Researcher: A phenylalanine in a surface loop marks this site on RecO, a DNA repair protein from Chloroflexota. The binder is a nanobody, and residues are numbered sequentially along each chain, not by an antibody scheme.

The target is: MSDPREYQTEAVVIKKTKLGEADSILTFFTPRLGKIQGFAKSLRKPKSKMAGHLELLTHSTVSFSRGRNLDTITGAQTIDAFIPLKNDLWLMSCGLYIIELVHQFTAEHQENYGLFQLMLETLTRLCQAENKELVLRYFELHLLESAGYRPQLRQCVACHKALEQTTNYFSPAAGGILCPDCNLNHPFSYPLSLNAQKVLRVLQNDDYSAADRVKIDAVLGREMENVIGGYLKYLLEKEVKSAAWLDTLREQRLQFKRNA

The starting nanobody is: EVQLVESGGGLVQAGGSLRLSCAASGFTVSDSQMGWYRQAPGKQRVVVASISEVGTTGYANSVKGRFTISRDNAKNTVYLQMNSLKPEDTAVYYCARVQGSFSRPTVSWGQGTQVTVSS

Here is the predicted structure of the unmutated complex.
């Protein structure tokens, strides 16, 4: 099949960048085309017919015309605007957090249908759920799995023995839980309560309807947010360093590095 | 500037008790993971006890049931209560602050306090 000059896809708007007075560059996450960008001419003018269909956190059908450097957006029609998220400051913040994580953990043009469905389901759950914290923790763990960073929660990630029913230690660098013996020399691990271990396993392994029955008090919620958030931040910091590392591996710097 | 100052070490008979204190400045102890480490002569520095920002505590198997880590947020101080001390507990004990949840992991160390347990 050829590369048509025009194409159309479902998409969620995950990033907007202003360009000059009225134009924008938009980043979309799509079910079959991965993460793609498009140029939106005159989007910020008062009479723009596309503006409402291309706001952040909007699921739309989007039409493109292929360009030499950047495709041009030629049309958009809203499928779901997720209005309840946009009418509540906290829910809006949660929605923006979700699409930022999708942006950070995806490569351009890399198809990931499962992650697209997870993102839509999560935005829908935020519109409806009583327990927003559970929705966020479930999304984070399944995003990590989709990105290839599924944490080991049932065995010590170093010695591979089954974990005892006690406080153990989460290690971001090891990508899972360490038993106390394997933790002796790991200053960057986090003590993780037995209850947190149990809830994280349920969230990781069960579908959302089963996981939704778990009760999480404020202390347990903060513990899980800190551990998962710390793991996410560790992984993002590592990825930023990898990009900077590639820049420093230019031929002249490779010579310095081998000689140091 | 972050500073950690340990105190409370000394010489004690086997079976005795000591309480180590770690006075912290330059940060709030409840906003960081804090820990106690020890280093016996000729051995690696190893974790003895830790306490997370939310108060979850963890212990090395060799000290579980005998040692208790705690903190007093009003005094910005972390403690290690050491009971039923054994000669094997003889080491320099260090207070540590571990940062790593949201940035590159770093460890800030105190200067250490000597604990000697005689048989």
């Amino acid at each position: 099949m050829s590369d048509p000059r025009e194409y159309q896809t479902e998409a969620v708007v995950i990033k907007k960048t202003k360009l000059g007075e009225a134009d924008s560059i938009l980043t979309f996450f799509t079910p079959r085309l991965g993460k793609i960008q498009g140029f939106a001419k005159s989007l910020r003018k008062p009479k723009s017919k596309m503006a409402g269909h291309l706001e952040l956190l909007t699921h739309s059908t989007v039409s493109f015309s292929r360009g030499r450097n950047l495709d041009t957006i030629t049309g958009a029609q809203t499928i779901d605007a997720f209005i309840p998220l946009k009418n509540d400051l906290w829910l809006m913040s949660c929605g923006l957090y979700i699409i930022e994580l999708v942006h950070q953990f995806t490569a351009e043009h890399q198809e990931n249908y499962g992650l697209f469905q997870l993102m839509l389901e999560t935005l829908t759950r935020l519109c409806q759920a009583e327990n927003k914290e559970l929705v966020l923790r479930y999304f984070e763990l399944h995003l990590l799995e989709s990105a290839g960073y599924r944490p080991q929660l049932r065995q010590c990630v170093a010695c591979h023995k089954a974990l005892e029913q006690t406080t153990n230690y989460f290690s971001p660098a090891a990508g899972g839980i360490l038993c106390p013996d394997c933790n002796l020399n790991h200053p960057f691990s986090y003590p993780l309560s037995l209850n947190a271990q149990k809830v994280l396993r349920v969230l990781q392994n069960d579908d959302y309807s089963a996981a939704d029955r778990v009760k999480i008090d404020a202390v347990l919620g903060r513990e899980m947010e800190n551990v998962i958030g710390g793991y996410l931040k560790y992984l993002l910091e590592k990825e930023v360093k990898s990009a900077a590392w590639l820049d420093t591996l230019r031929e002249q710097r490779l010579q310095f590095k081998r000689n140091a | 500037e972050v500073q950690l100052v340990e105190s409370g070490g000394g010489l004690v008979q086997a079976g005795g008790s000591l309480r180590l204190s770690c006075a912290a400045s330059g940060f709030t102890v409840s906003d960081s993971q804090m820990g106690w480490y020890r280093q016996a002569p000729g051995k690696q520095r190893v974790v003895v006890a830790s306490i997370s920002e939310v108060g979850t505590t963890g212990y090395a198997n060799s000290v579980k049931g005998r040692f208790t880590i705690s903190r007093d947020n009003a005094k910005n101080t972390v403690y290690l209560q050491m009971n039923s001390l054994k000669p094997e507990d003889t080491a320099v004990y260090y207070c540590a602050r571990v940062q790593g949840s949201f940035s590159r992991p770093t460890v800030s160390w105190g200067q250490g306090t000597q604990v000697t347990v005689s048989s």

Modeller: Every structure and binding outcome here is a computed prediction, and none is an experimental measurement. Each round compares one substitution with the reference, meaning the best design so far.

Researcher: What does V54N do in the binder's CDR2?

Modeller: It is predicted to be very harmful. Valine rests against R222 and E223 on a target helix, whereas the asparagine variant has no reliable pose. The nonpolar stems of those charged residues probably suit a hydrophobic neighbour better than an amide.

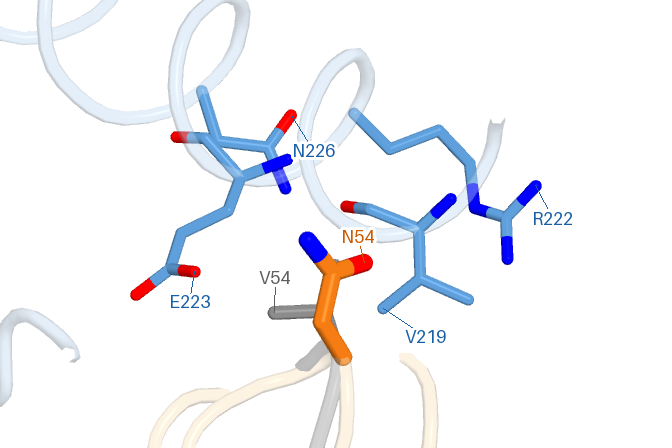
V54N overlaid on the reference pose near target V219, R222, E223 and N226, with the old side chain gray, the new one orange and target residues blue. Here and below, any dashes link polar atoms that lie close in one sampled model; the text goes by what most predictions agree on, which may be fewer bonds.

Researcher: And G100M, in CDR3?

Modeller: This is predicted to be harmless but no gain, so the reference stays. Glycine's backbone hydrogen bond to target Y190 gives way to methionine packing against target F188, S189 and Y190. Binder V54, T56 and F102 add contacts, while binder T57 loses its backbone bond to target T167. The gains and losses may cancel.

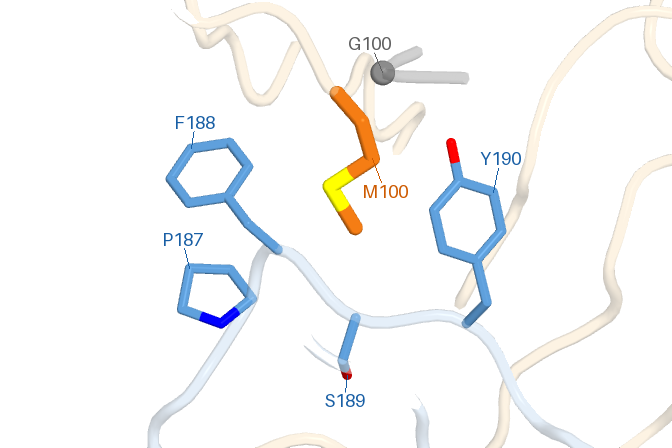
G100M beside target P187, F188, S189 and Y190.

Researcher: What about T106V?

Modeller: It is predicted to be strongly harmful. Binder T106 has no steady target contact, yet with valine the complex cannot be placed with confidence. The contacts do not explain this.

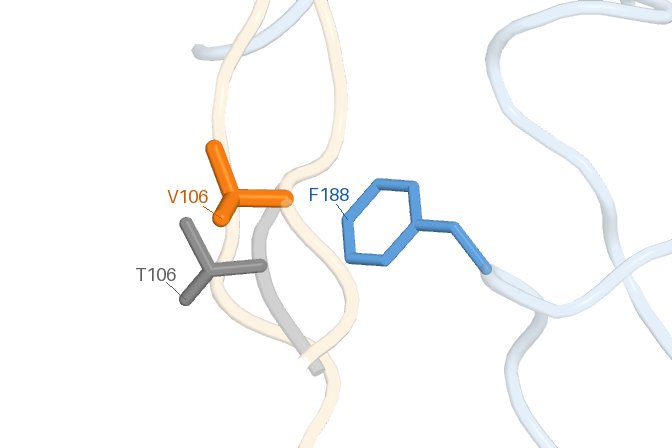
T106V with target F188.

Researcher: How does P105M fare, next door?

Modeller: The prediction is that it is very harmful. Proline lies against target F188, and methionine leaves no dependable pose. The proline ring may both fit the aromatic surface and hold CDR3 in shape.

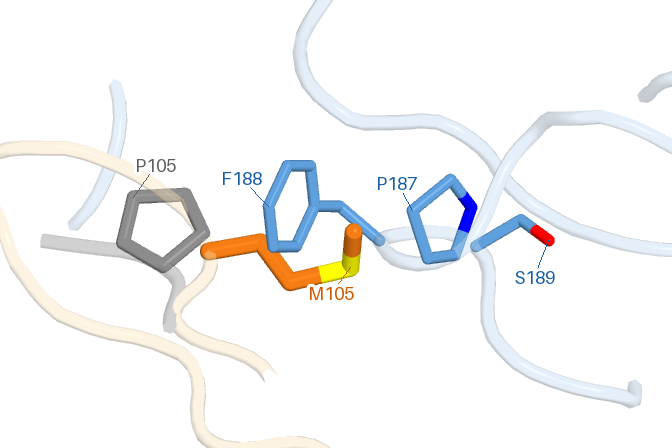
P105M overlaid on the reference pose by target P187, F188 and S189.

Researcher: Back in CDR2, what comes of S52G?

Modeller: That is predicted to be severely harmful. Serine sits against target P191, and the glycine variant has no trustworthy placement. Removing the side chain plausibly costs that contact and loosens the backbone.

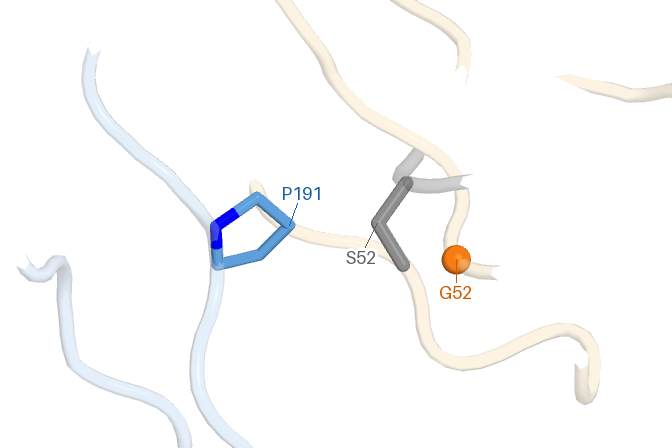
S52G beside target P191.

Researcher: And G100I?

Modeller: Isoleucine is predicted to be very harmful. Glycine's backbone bonds to target Y190, but this variant yields no convincing complex. Since methionine is tolerated, branching is a likelier problem than size alone.

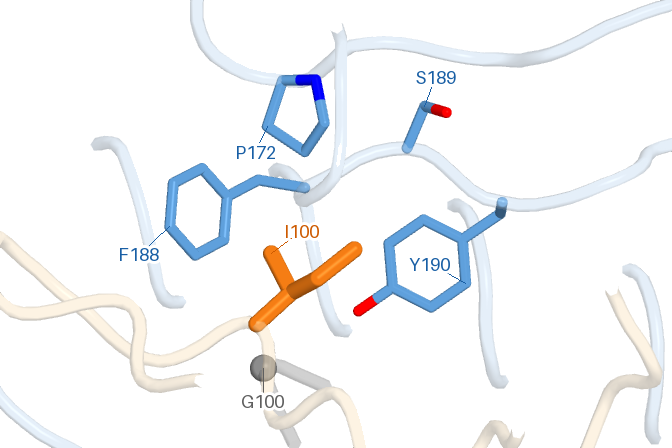
G100I among target P172, F188, S189 and Y190.

Researcher: What does Y59E do?

Modeller: It is predicted to be helpful, and it enters the reference. At this CDR2 position, both residues make a backbone hydrogen bond to target Y169. That bond needs no aromatic ring, but the unchanged contact does not explain the gain.

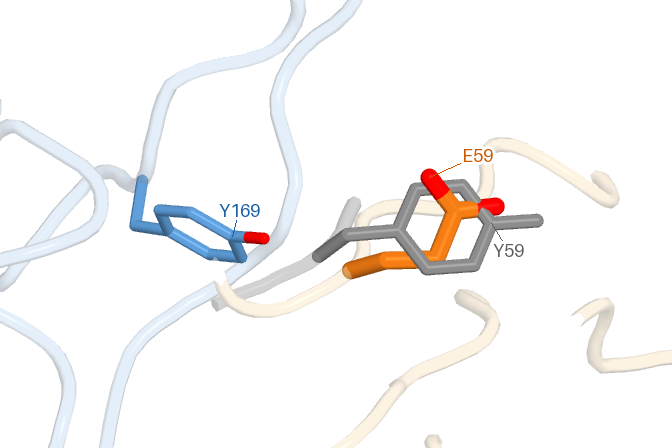
Y59E beside target Y169.

Researcher: How about F102G in CDR3?

Modeller: This one is predicted to be very helpful, and is carried forward with E59. Phenylalanine only grazes target K233 and E237, and glycine lightly brushes those two plus target G230 and Y234. Shedding a large, poorly buried ring may let the loop settle beside the target helix.

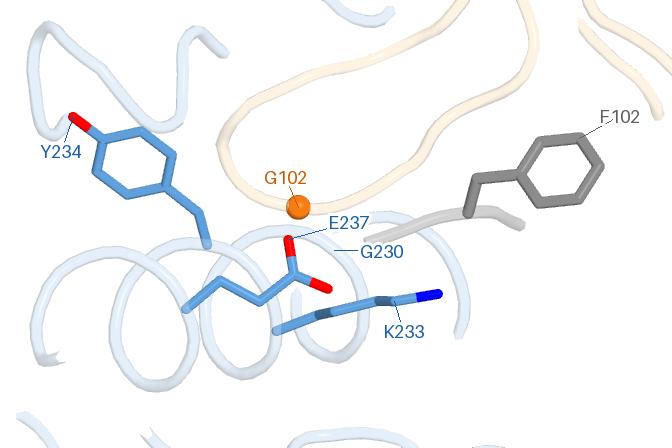
F102G, with the old binder overlaid on the new pose, near target G230, K233, Y234 and E237.

Researcher: And R104L in the same loop?

Modeller: It is predicted to be highly harmful. Arginine makes only glancing contact with target E237, and with leucine the pose is uncertain. Losing a charge attraction could matter, though so faint a contact is weak evidence.

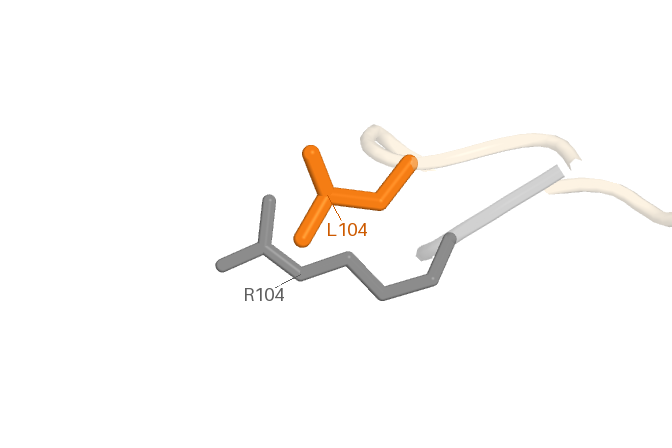
R104L overlaid on the reference pose, with no target residue close enough to draw.

Researcher: What happens with S52T?

Modeller: Threonine is predicted to be very harmful. Serine's fit against target P191 is replaced by an unreliable pose. With glycine also disfavoured, this spot seems to need a small side chain and to lack room for an extra methyl group.

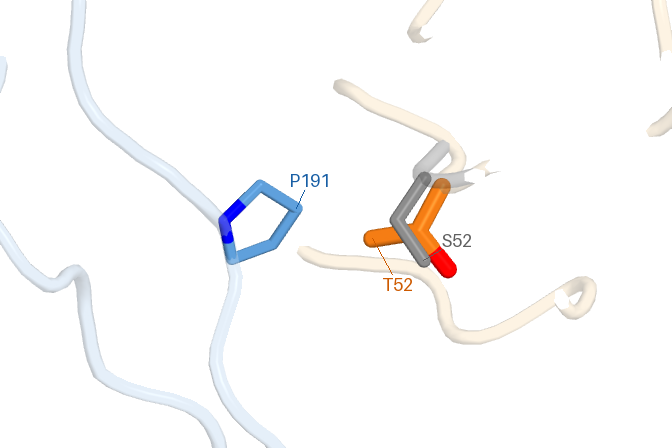
S52T overlaid on the reference pose at target P191.

Researcher: How does the round with S101G go?

Modeller: The substitution is predicted to be harmful. Serine skims target Y190, K233 and E237, while glycine skims target Y190, G230 and Y234. In the binder's framework, Y37 also loses its packing against target P187. A third consecutive glycine may make CDR3 too flexible.

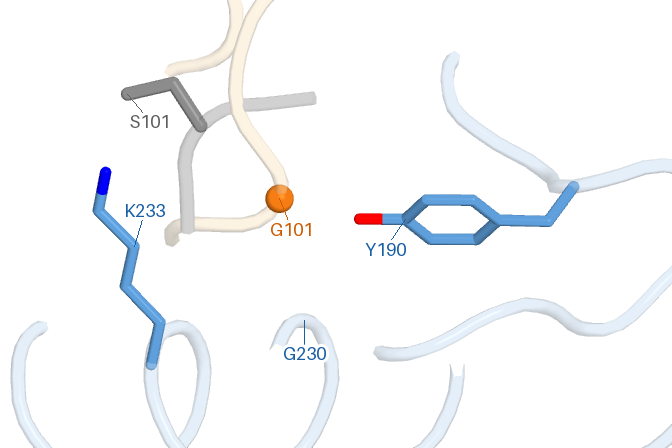
S101G near target Y190, G230 and K233.

Researcher: And V98Q, near the start of CDR3?

Modeller: It is predicted to be harmful. Valine only lightly touches target P187 and F188, whereas glutamine packs against F188. Binder T56 gains packing with target E223, but binder T57 loses its backbone bond to target T167. Closer contact may not repay the cost of putting a polar amide on a hydrophobic patch.

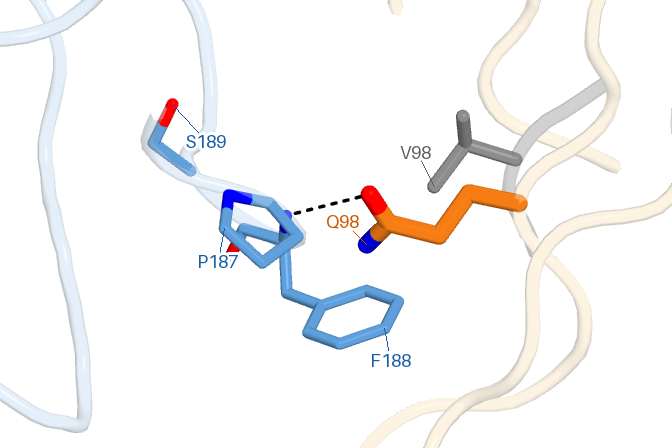
V98Q beside target P187, F188 and S189.

Researcher: What does G100M do in the current reference?

Modeller: Here it is predicted to be helpful, and it joins E59 and G102. Glycine now scarcely reaches target Y190, while methionine lies across target P172, F188, S189 and Y190. Binder Q33 gains packing with target P191, and binder N61 loses it with target P180. The same substitution makes no difference in the starting design, so context matters. Perhaps G102 lets methionine seat better, though its role cannot be separated from that of E59.

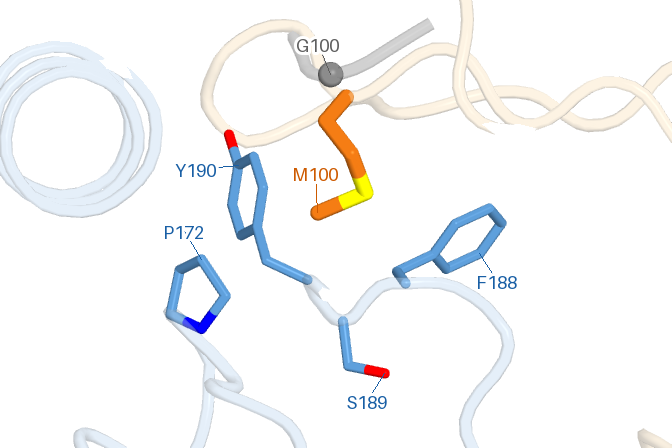
G100M among target P172, F188, S189 and Y190.

Researcher: What about V54A?

Modeller: Alanine is predicted to be strongly harmful. Valine covers part of target R222 and E223, and the smaller residue gives no credible pose. Taken with asparagine, this suggests the position needs both nonpolar character and enough bulk.

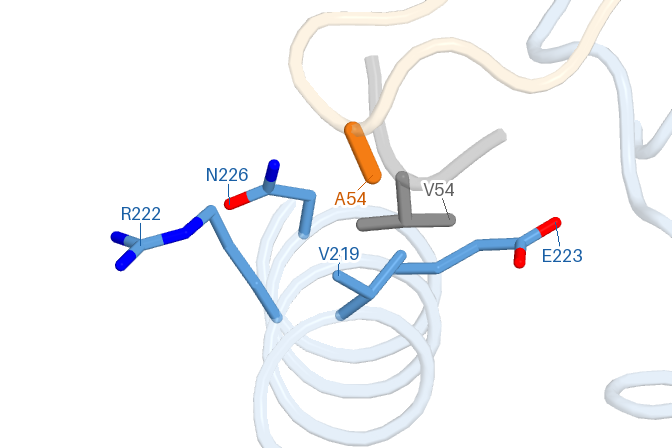
V54A near target V219, R222, E223 and N226.

Researcher: And M100L?

Modeller: It is predicted to be very harmful. Methionine spans target P172, F188, S189 and Y190, but the leucine variant cannot be placed reliably. As with isoleucine, a branched chain probably cannot follow the path of a slender, flexible one.

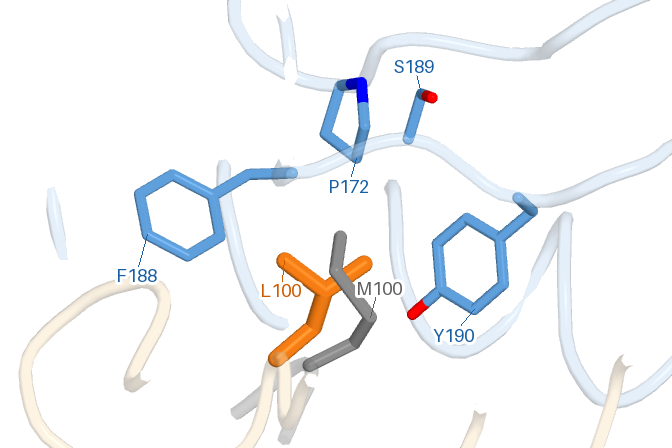
M100L overlaid on the reference pose among target P172, F188, S189 and Y190.

Researcher: How does V98I compare?

Modeller: It is predicted to be harmless, with no real advantage, so valine stays. In this reference valine already rests on target F188, and isoleucine does the same. Either hydrophobic side chain seems sufficient.

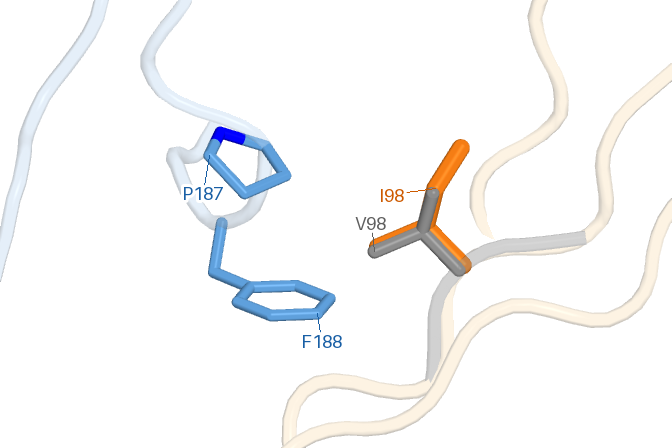
V98I beside target P187 and F188.

Researcher: Which design ranks best overall?

Modeller: The one carrying Y59E, G100M and F102G. Its predicted binding is far better than the start's, and its interface is modelled with confidence.

Its sequence is: EVQLVESGGGLVQAGGSLRLSCAASGFTVSDSQMGWYRQAPGKQRVVVASISEVGTTGEANSVKGRFTISRDNAKNTVYLQMNSLKPEDTAVYYCARVQMSGSRPTVSWGQGTQVTVSS

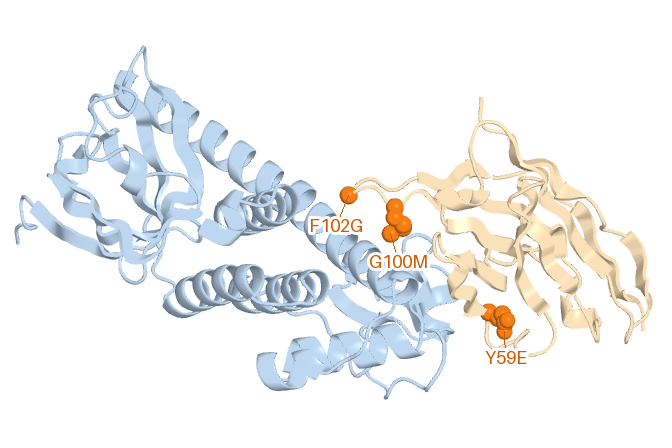
The whole final complex, with the target pale blue, the binder pale orange and the side chains that differ from the start as orange spheres.

Researcher: So what does this target want from a binder?

Modeller: The predictions favour hydrophobic cover for target F188, supplied by binder V98, M100, P105 and V107. Position 100 does best with unbranched methionine, while 98 accepts valine or isoleucine. In CDR2, they favour a small serine at 52 against target P191 and valine at 54 against target R222 and E223, with binder T56 hydrogen bonding to E223.

The binder's framework contributes too, with Y37 on target P187, V46 and V47 on target L184, and hydrogen bonds from Q44, N61 and K64, although no round varies these. Glutamate is preferred at binder position 59 and glycine at 102, beside which S103 meets target Y234, E237 and K238.

In the binder, the predictions argue against branching at 100, an amide at 54 or 98, shrinking 54 and resizing 52. They also favour keeping S101, R104, P105 and T106, even where direct contact is faint or absent.